Side-chain changes in a minibinder against an Anaerolinea SCP2 domain-containing protein

The binder covered a largely hydrophobic surface of the target, an SCP2 domain-containing protein from Anaerolinea, formed by helices, strands and the C-terminal loop. The 67-residue starting design met it with its first and third helices. All structures and binding effects described here were computed, not measured.

Target sequence: MQVQSEKFWRVEEIMQEPEKNQITQILLQAFQPEKAGGIKAVIQVELSGMNGGNYYLRIENGHLEGGEGRVEKPHLTLVSDMQTLMDILQKKSDPMNAFFQGRLQVKGDMGLAMKLIQVFKNPWS

Starting binder: SEEKREIRRQLREFADEWGDFPEEFYRALDRDDDDEDDDEELRRLIIMPVIKVFLSAFKLIYRALNN

Each variant was made from, and compared with, the running best, initially the starting design. Changed residues belong to the binder, and their contact partners to the target.

Variant 1 combined p.Val53Lys and p.Leu60Ile. Val53 had touched target Phe120, and Leu60 had met Ile26 and Trp124. The modelled interaction got much weaker, with no reliable placement of the binder. A charge in a hydrophobic contact may have been costly.

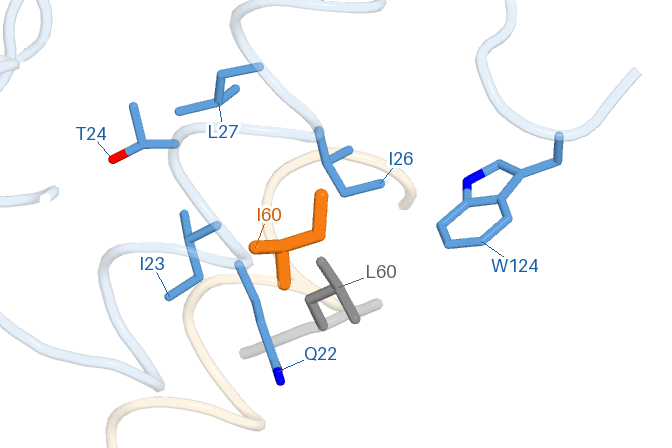
p.Leu60Ile near target Ile26 and Trp124, overlaid on the earlier pose, with the old side chain gray, the new one orange and target residues blue. These views use one predicted model apiece and draw its polar contacts as dashes; a bond that most other predictions lack is treated as absent in the text.

Variant 2 carried p.Arg43Leu, p.Leu55Ile and p.Ser56Leu. Arg43 had rested on target Met110, Leu55 on Ile88 and Pro95, and Ser56 on Pro123, with a backbone hydrogen bond to Trp124. The modelled interface deteriorated, and the pose became uncertain. Leucine may have crowded the loop beside position 56.

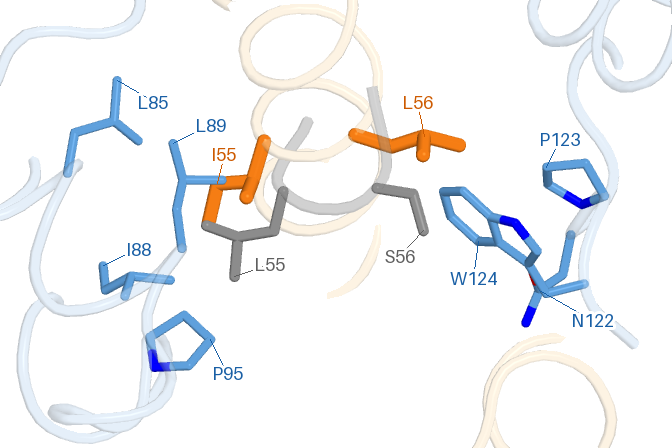
p.Leu55Ile and p.Ser56Leu with target Ile88, Pro95, Pro123 and Trp124.

Variant 3 introduced p.Gln10Ser, p.Trp18Gln, p.Lys59Met and p.Leu65Thr. Gln10 had touched target Met114 and hydrogen-bonded to Gln118, Trp18 had covered Phe120 through Pro123, and Lys59 had met Trp124; Leu65 had no stable partner. The modelled interaction became far weaker, leaving no dependable pose. Losing tryptophan's broad ring was one plausible cause.

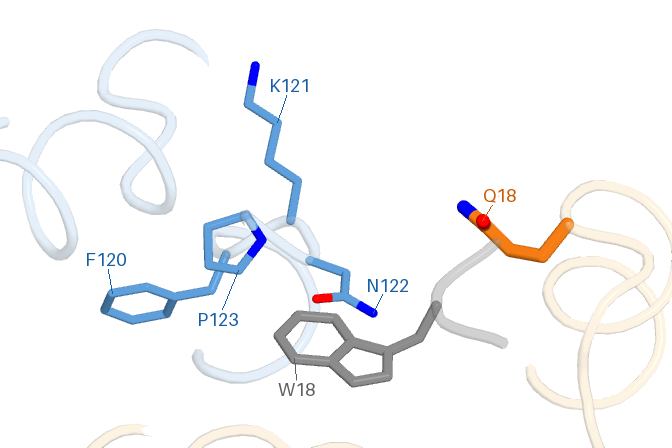
p.Trp18Gln beside target Phe120 through Pro123, overlaid on the earlier pose.

In variant 4, p.Ile46Val, p.Val50Thr and p.Phe58Leu altered contacts with target Met110 and Met114, with Val106, and with Leu47, Met82, Leu85 and Leu89, respectively. The modelled interface deteriorated sharply. No convincing pose emerged, perhaps because smaller or more polar side chains filled these hydrophobic sites poorly.

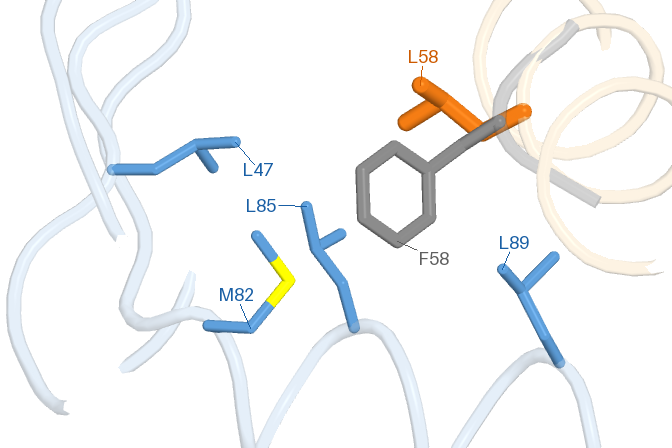
p.Phe58Leu among target Leu47, Met82, Leu85 and Leu89.

Variant 5 comprised p.Phe14Asn, p.Ile51Leu and p.Phe54Trp. Phe14 had lain on target Ile117, Ile51 on Phe99 and Leu104, and Phe54 on Val45 and Leu78. The modelled interaction got much weaker and the binder's position was unresolved. Asparagine probably covered Ile117 poorly, and tryptophan may have been too bulky against the strands.

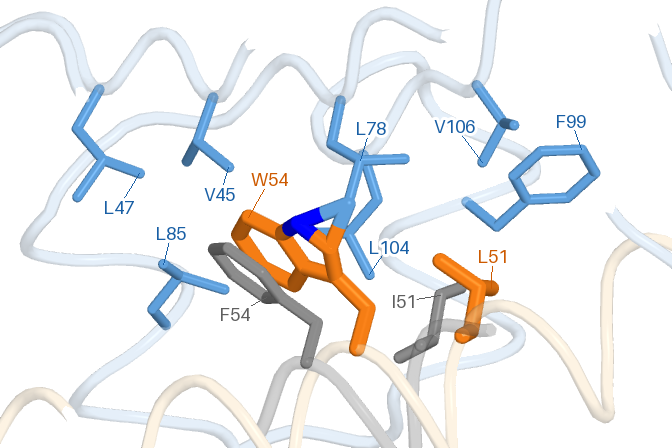
p.Phe54Trp and p.Ile51Leu with target Val45, Leu78, Phe99 and Leu104.

Variant 6 paired p.Val53Phe, at the contact with target Phe120, and p.Ser56Val, beside Pro123 and Trp124. The modelled interface deteriorated, yielding no trustworthy pose. Either larger side chain could have crowded the loop.

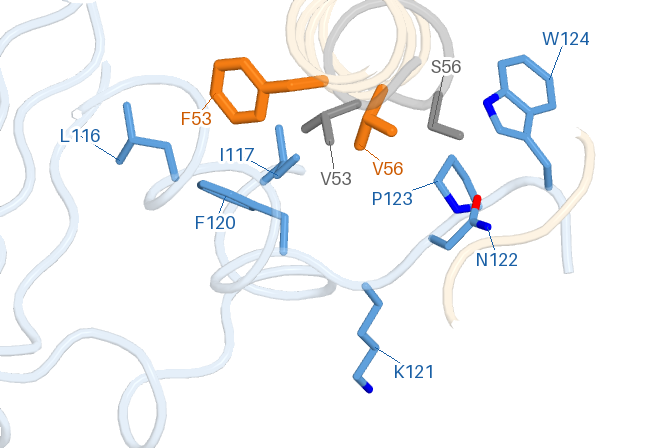
p.Ser56Val and p.Val53Phe near target Phe120, Pro123 and Trp124.

Variant 7 contained p.Arg44Lys and p.Ile46Tyr. Arg44 had leaned on target Phe99 and Phe100, and Ile46 on Met110 and Met114. A far weaker modelled interaction followed, without a settled pose. Tyrosine possibly fitted badly between the methionines.

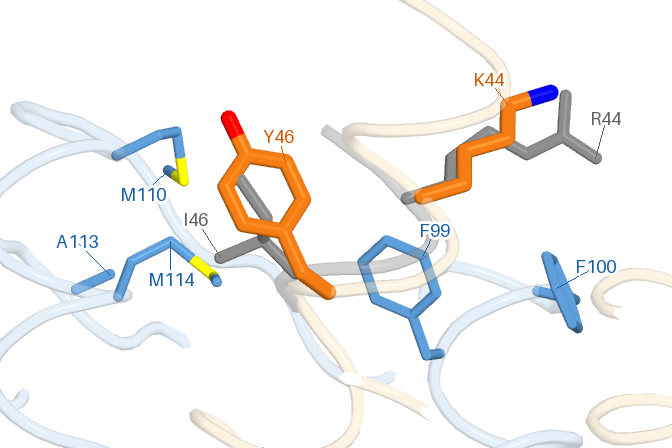
p.Ile46Tyr and p.Arg44Lys with target Phe99, Phe100, Met110 and Met114.

Variant 8 brought together p.Val53Leu, p.Leu55Thr, p.Lys59Arg and p.Leu60Phe. The old residues had touched, respectively, target Phe120; Ile88 and Pro95; Trp124; and Ile26 and Trp124. The modelled interaction got much stronger, making this the running best. Leu53 additionally reached Leu27, Thr55 and Phe60 kept their predecessors' partners, and Arg59 met Lys91 despite their like charges. Fuller hydrophobic packing at 53 and 60 may have helped, though no change was isolated.

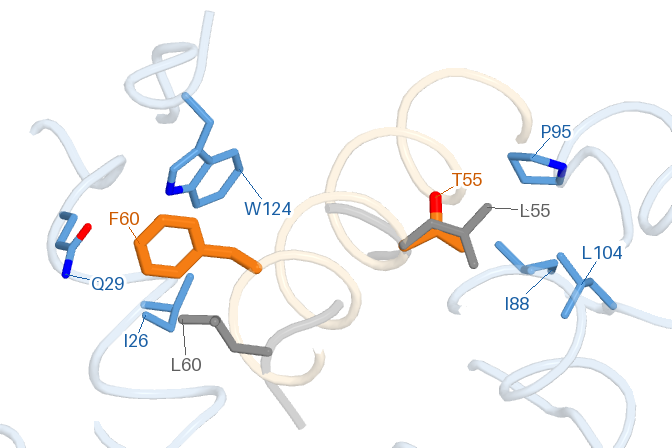
p.Leu60Phe and p.Leu55Thr with target Ile26, Trp124, Ile88 and Pro95, the old binder overlaid on the new pose.

Variant 9 added p.Ile47Gln and p.Ala57Leu. Ile47 had contacted target Phe99, Val106 and Met110, and Ala57 had faced Leu27 and Trp124. The modelled interface improved, and both changes were carried forward. Gln47 retained the packing and hydrogen-bonded to the Val106 backbone, while Leu57 spanned Leu27, Phe120 and Pro123. Satisfying a strand's backbone and filling a hydrophobic gap could each have contributed.

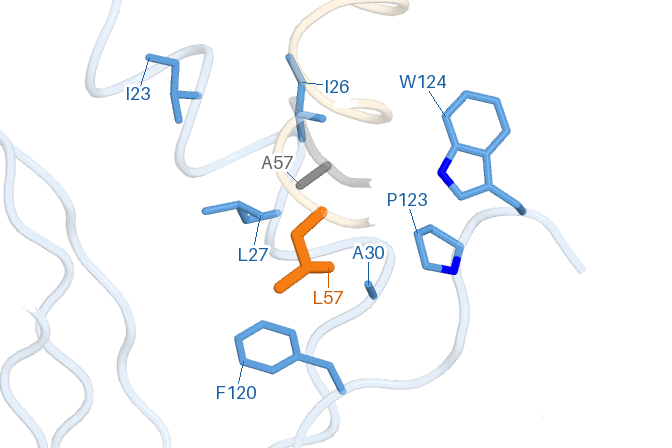
p.Ala57Leu among target Leu27, Phe120 and Pro123.

Variant 10 combined p.Ile51Phe, p.Arg59Glu and p.Leu65Ala. Ile51 had sat among target Met96, Phe99, Leu104 and Val106, Arg59 against Leu89, Lys91 and Trp124, and Leu65 on Gln22 and Ile26. The modelled interface deteriorated greatly. Phe51 exchanged Met96 for Gln105, Glu59 kept only Leu89, and Ala65 lost contact. Lost packing apparently outweighed any relief of charge repulsion.

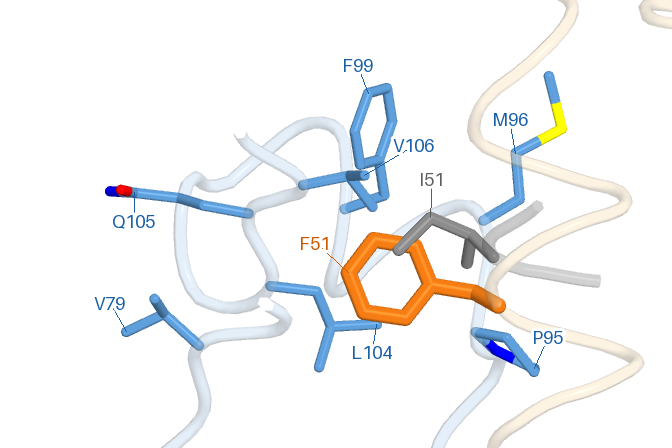
p.Ile51Phe near target Met96, Phe99, Gln105 and Val106.

Variant 11 carried p.Arg44His, p.Leu57Gly and p.Ala64Phe. Arg44 had grazed target Phe100, Leu57 had bridged Leu27, Phe120 and Pro123, and Ala64 had touched Ile26. The modelled interaction got weaker. His44 met Phe99 and Phe64 stayed on Ile26, but Gly57 only brushed Pro123. Glycine probably left a cavity and loosened the helix.

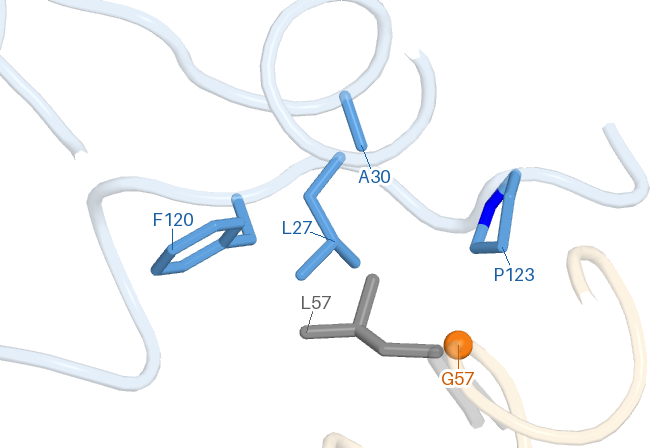
p.Leu57Gly beside target Leu27, Phe120 and Pro123.

Variant 12 paired p.Trp18Thr with p.Ile51Leu. Trp18 had covered target Lys121 through Pro123, and Ile51 had occupied the site between Met96 and Val106. The modelled interaction became much weaker. Thr18 scarcely reached Trp124, Leu51 traded Met96 for Gln105, and binder Ser56 lost its backbone hydrogen bond to Trp124. A looser hold on the C-terminal loop was a likely contributor.

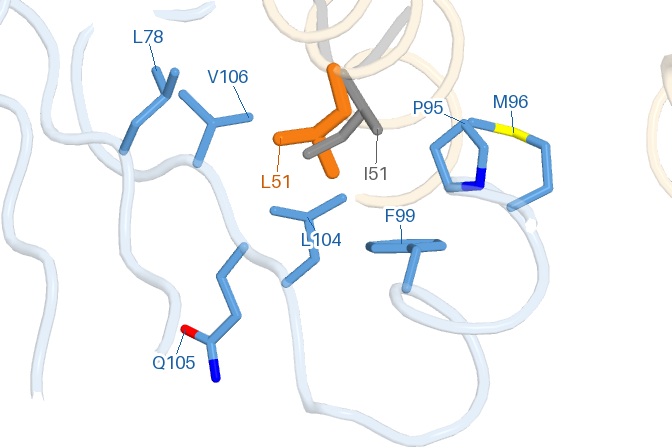
p.Ile51Leu with target Met96, Phe99, Leu104 and Gln105.

Variant 13 introduced p.Arg44Leu, p.Met48Val and p.Lys52Gln. Arg44 and Lys52 had lightly touched target Phe100 and Met96, respectively, while Met48 had packed against both and Phe99. The modelled interface deteriorated. Leu44 met Phe99 and Gln52 stayed marginal, but Val48 and binder Pro22 lost Phe100. Uncovering that ring may have been the cost.

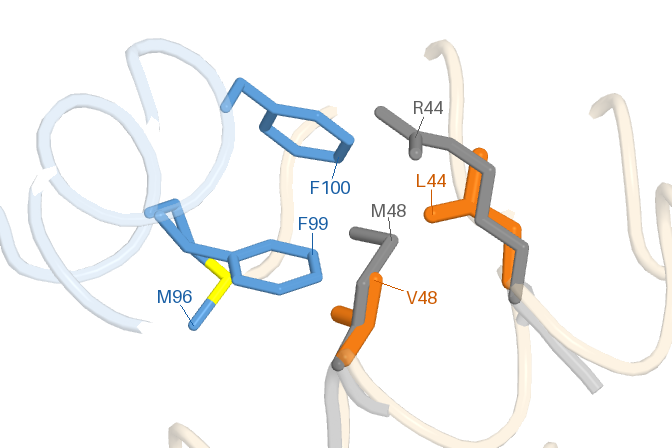
p.Met48Val and p.Arg44Leu against target Met96, Phe99 and Phe100.

Variant 14 comprised p.Pro49Ala, p.Lys52Arg and p.Ala64Arg, whose old residues had touched target Ile117, Met96 (faintly) and Ile26. The modelled interaction got stronger, and this became the running best. Ala49 kept Ile117, Arg52 settled on Met96, and Arg64 added a hydrogen bond to Gln29. Binder Glu17 also bonded to the Asn122 backbone. These contacts, or a more regular helix without proline, could explain the gain.

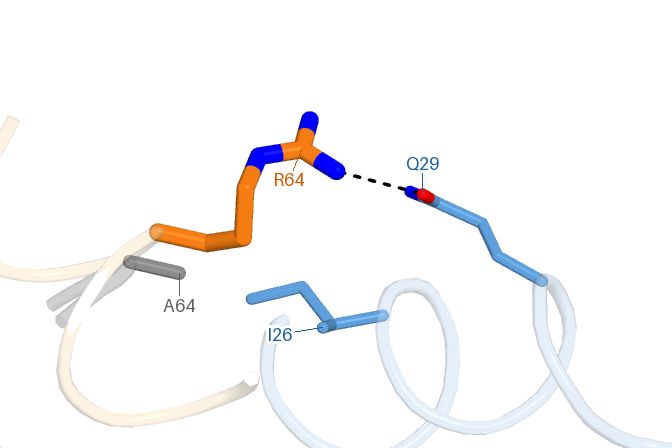
p.Ala64Arg beside target Ile26 and Gln29.

Variant 15 contained p.Arg59Ile and p.Phe60Trp. Arg59 had met target Leu89, Lys91 and Trp124, and Phe60 had met Ile26, Pro123 and Trp124. The modelled interface was essentially unchanged, so neither was kept. Ile59 left Lys91 and Trp60 extended to Gln29 and Ala30, but binder Leu57 lost Leu27. Gains and losses may have cancelled.

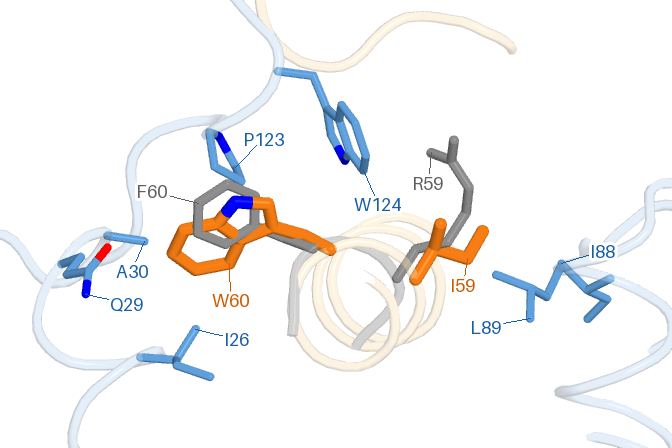
p.Phe60Trp and p.Arg59Ile with target Ile26, Gln29, Leu89 and Trp124.

Variant 16 combined p.Glu17Asp, p.Phe54Val and p.Ile61Met. Glu17 had hydrogen-bonded to target Asn122, Phe54 had reached target Ile43, Leu57 and Leu78, and Ile61 had touched Phe8, Ile23, Ile26 and Leu27. The modelled interaction got weaker. Asp17 bonded only through its backbone, Val54 retained only Leu78, and Met61 lost Phe8. The shorter side chains at 17 and 54 probably fell short of their partners.

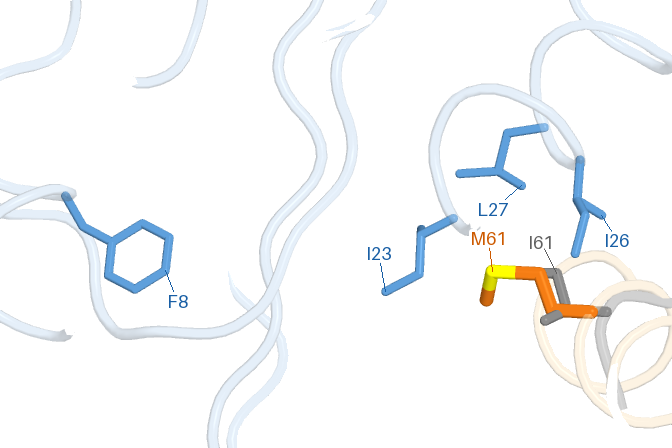
p.Ile61Met among target Phe8, Ile23, Ile26 and Leu27.

Variant 17 paired p.Arg52Ala, at the contact with target Met96, and p.Phe58Tyr, at that with Phe8 and Leu78. The modelled interaction stayed about as strong, and the running best stood. Ala52 merely skimmed Met96, and Tyr58 shifted to Leu85 and Leu89, suggesting some latitude at both positions.

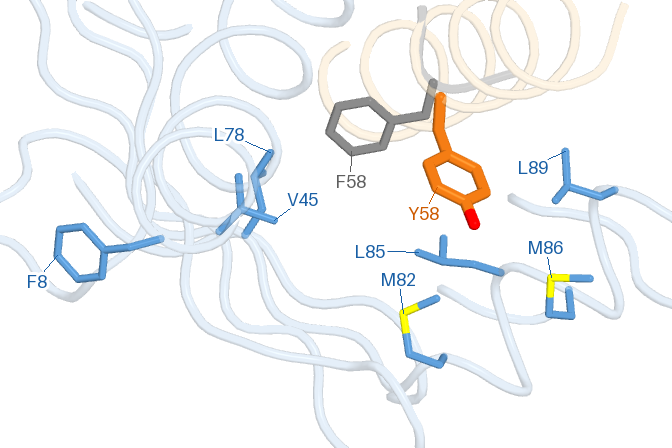
p.Phe58Tyr with target Phe8, Leu78, Leu85 and Leu89.

Variant 18 carried p.Leu11Phe and p.Pro22Leu. Leu11 had touched target Met114, and Pro22, in a binder loop, had rested on Met96 and Phe100. The modelled interface deteriorated markedly. Phe11 kept Met114, but Leu22 lost contact, and binder Ser56 lost its hydrogen bond to Trp124. Removing proline may have reshaped the loop, or phenylalanine disturbed helix packing.

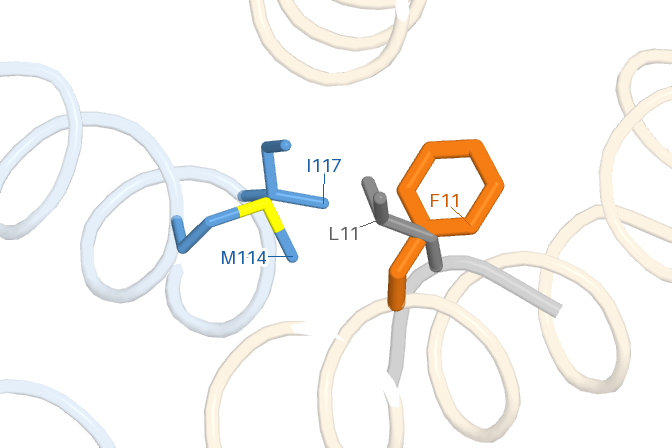
p.Leu11Phe near target Met114 and Ile117.

Variant 14, which included the changes from variants 8 and 9, was the overall best. Its modelled interaction was much stronger than the starting design's, and its interface was predicted with confidence.

Final binder: SEEKREIRRQLREFADEWGDFPEEFYRALDRDDDDEDDDEELRRLIQMAVIRLFTSLFRFIYRRLNN

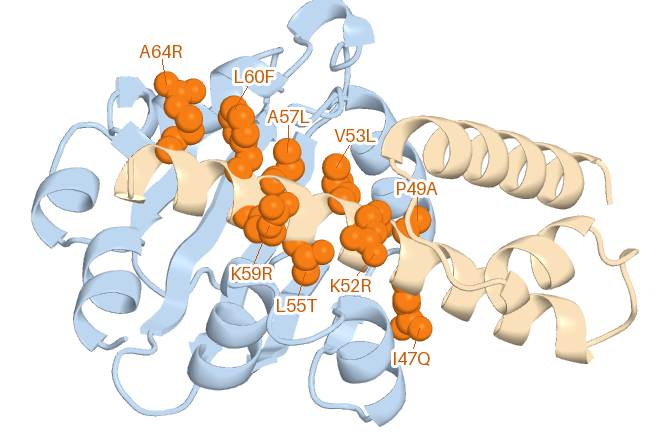
The final complex, with the target pale blue, the binder pale orange and side chains differing from the start as orange spheres.

The predictions favored a closely fitted hydrophobic third helix, although changes were always made in groups and individual preferences remain inferences. On the binder, they favored isoleucine at 46, 51 and 61, methionine at 48, leucine at 53 and 57, phenylalanine at 54, and aromatic rings at 58 and 60. Binder Trp18 and a small residue at 56 suited the target's C-terminal loop, and binder Pro22 suited target Met96 and Phe100. Long polar side chains were favored where they could hydrogen-bond: binder Glu17 to target Asn122, Gln47 to the Val106 backbone, and Arg64 to Gln29. The predictions argued against charge at 53, extra bulk at 46, 51, 54 or 56, and shortening the side chains at 18, 48, 54 or 57.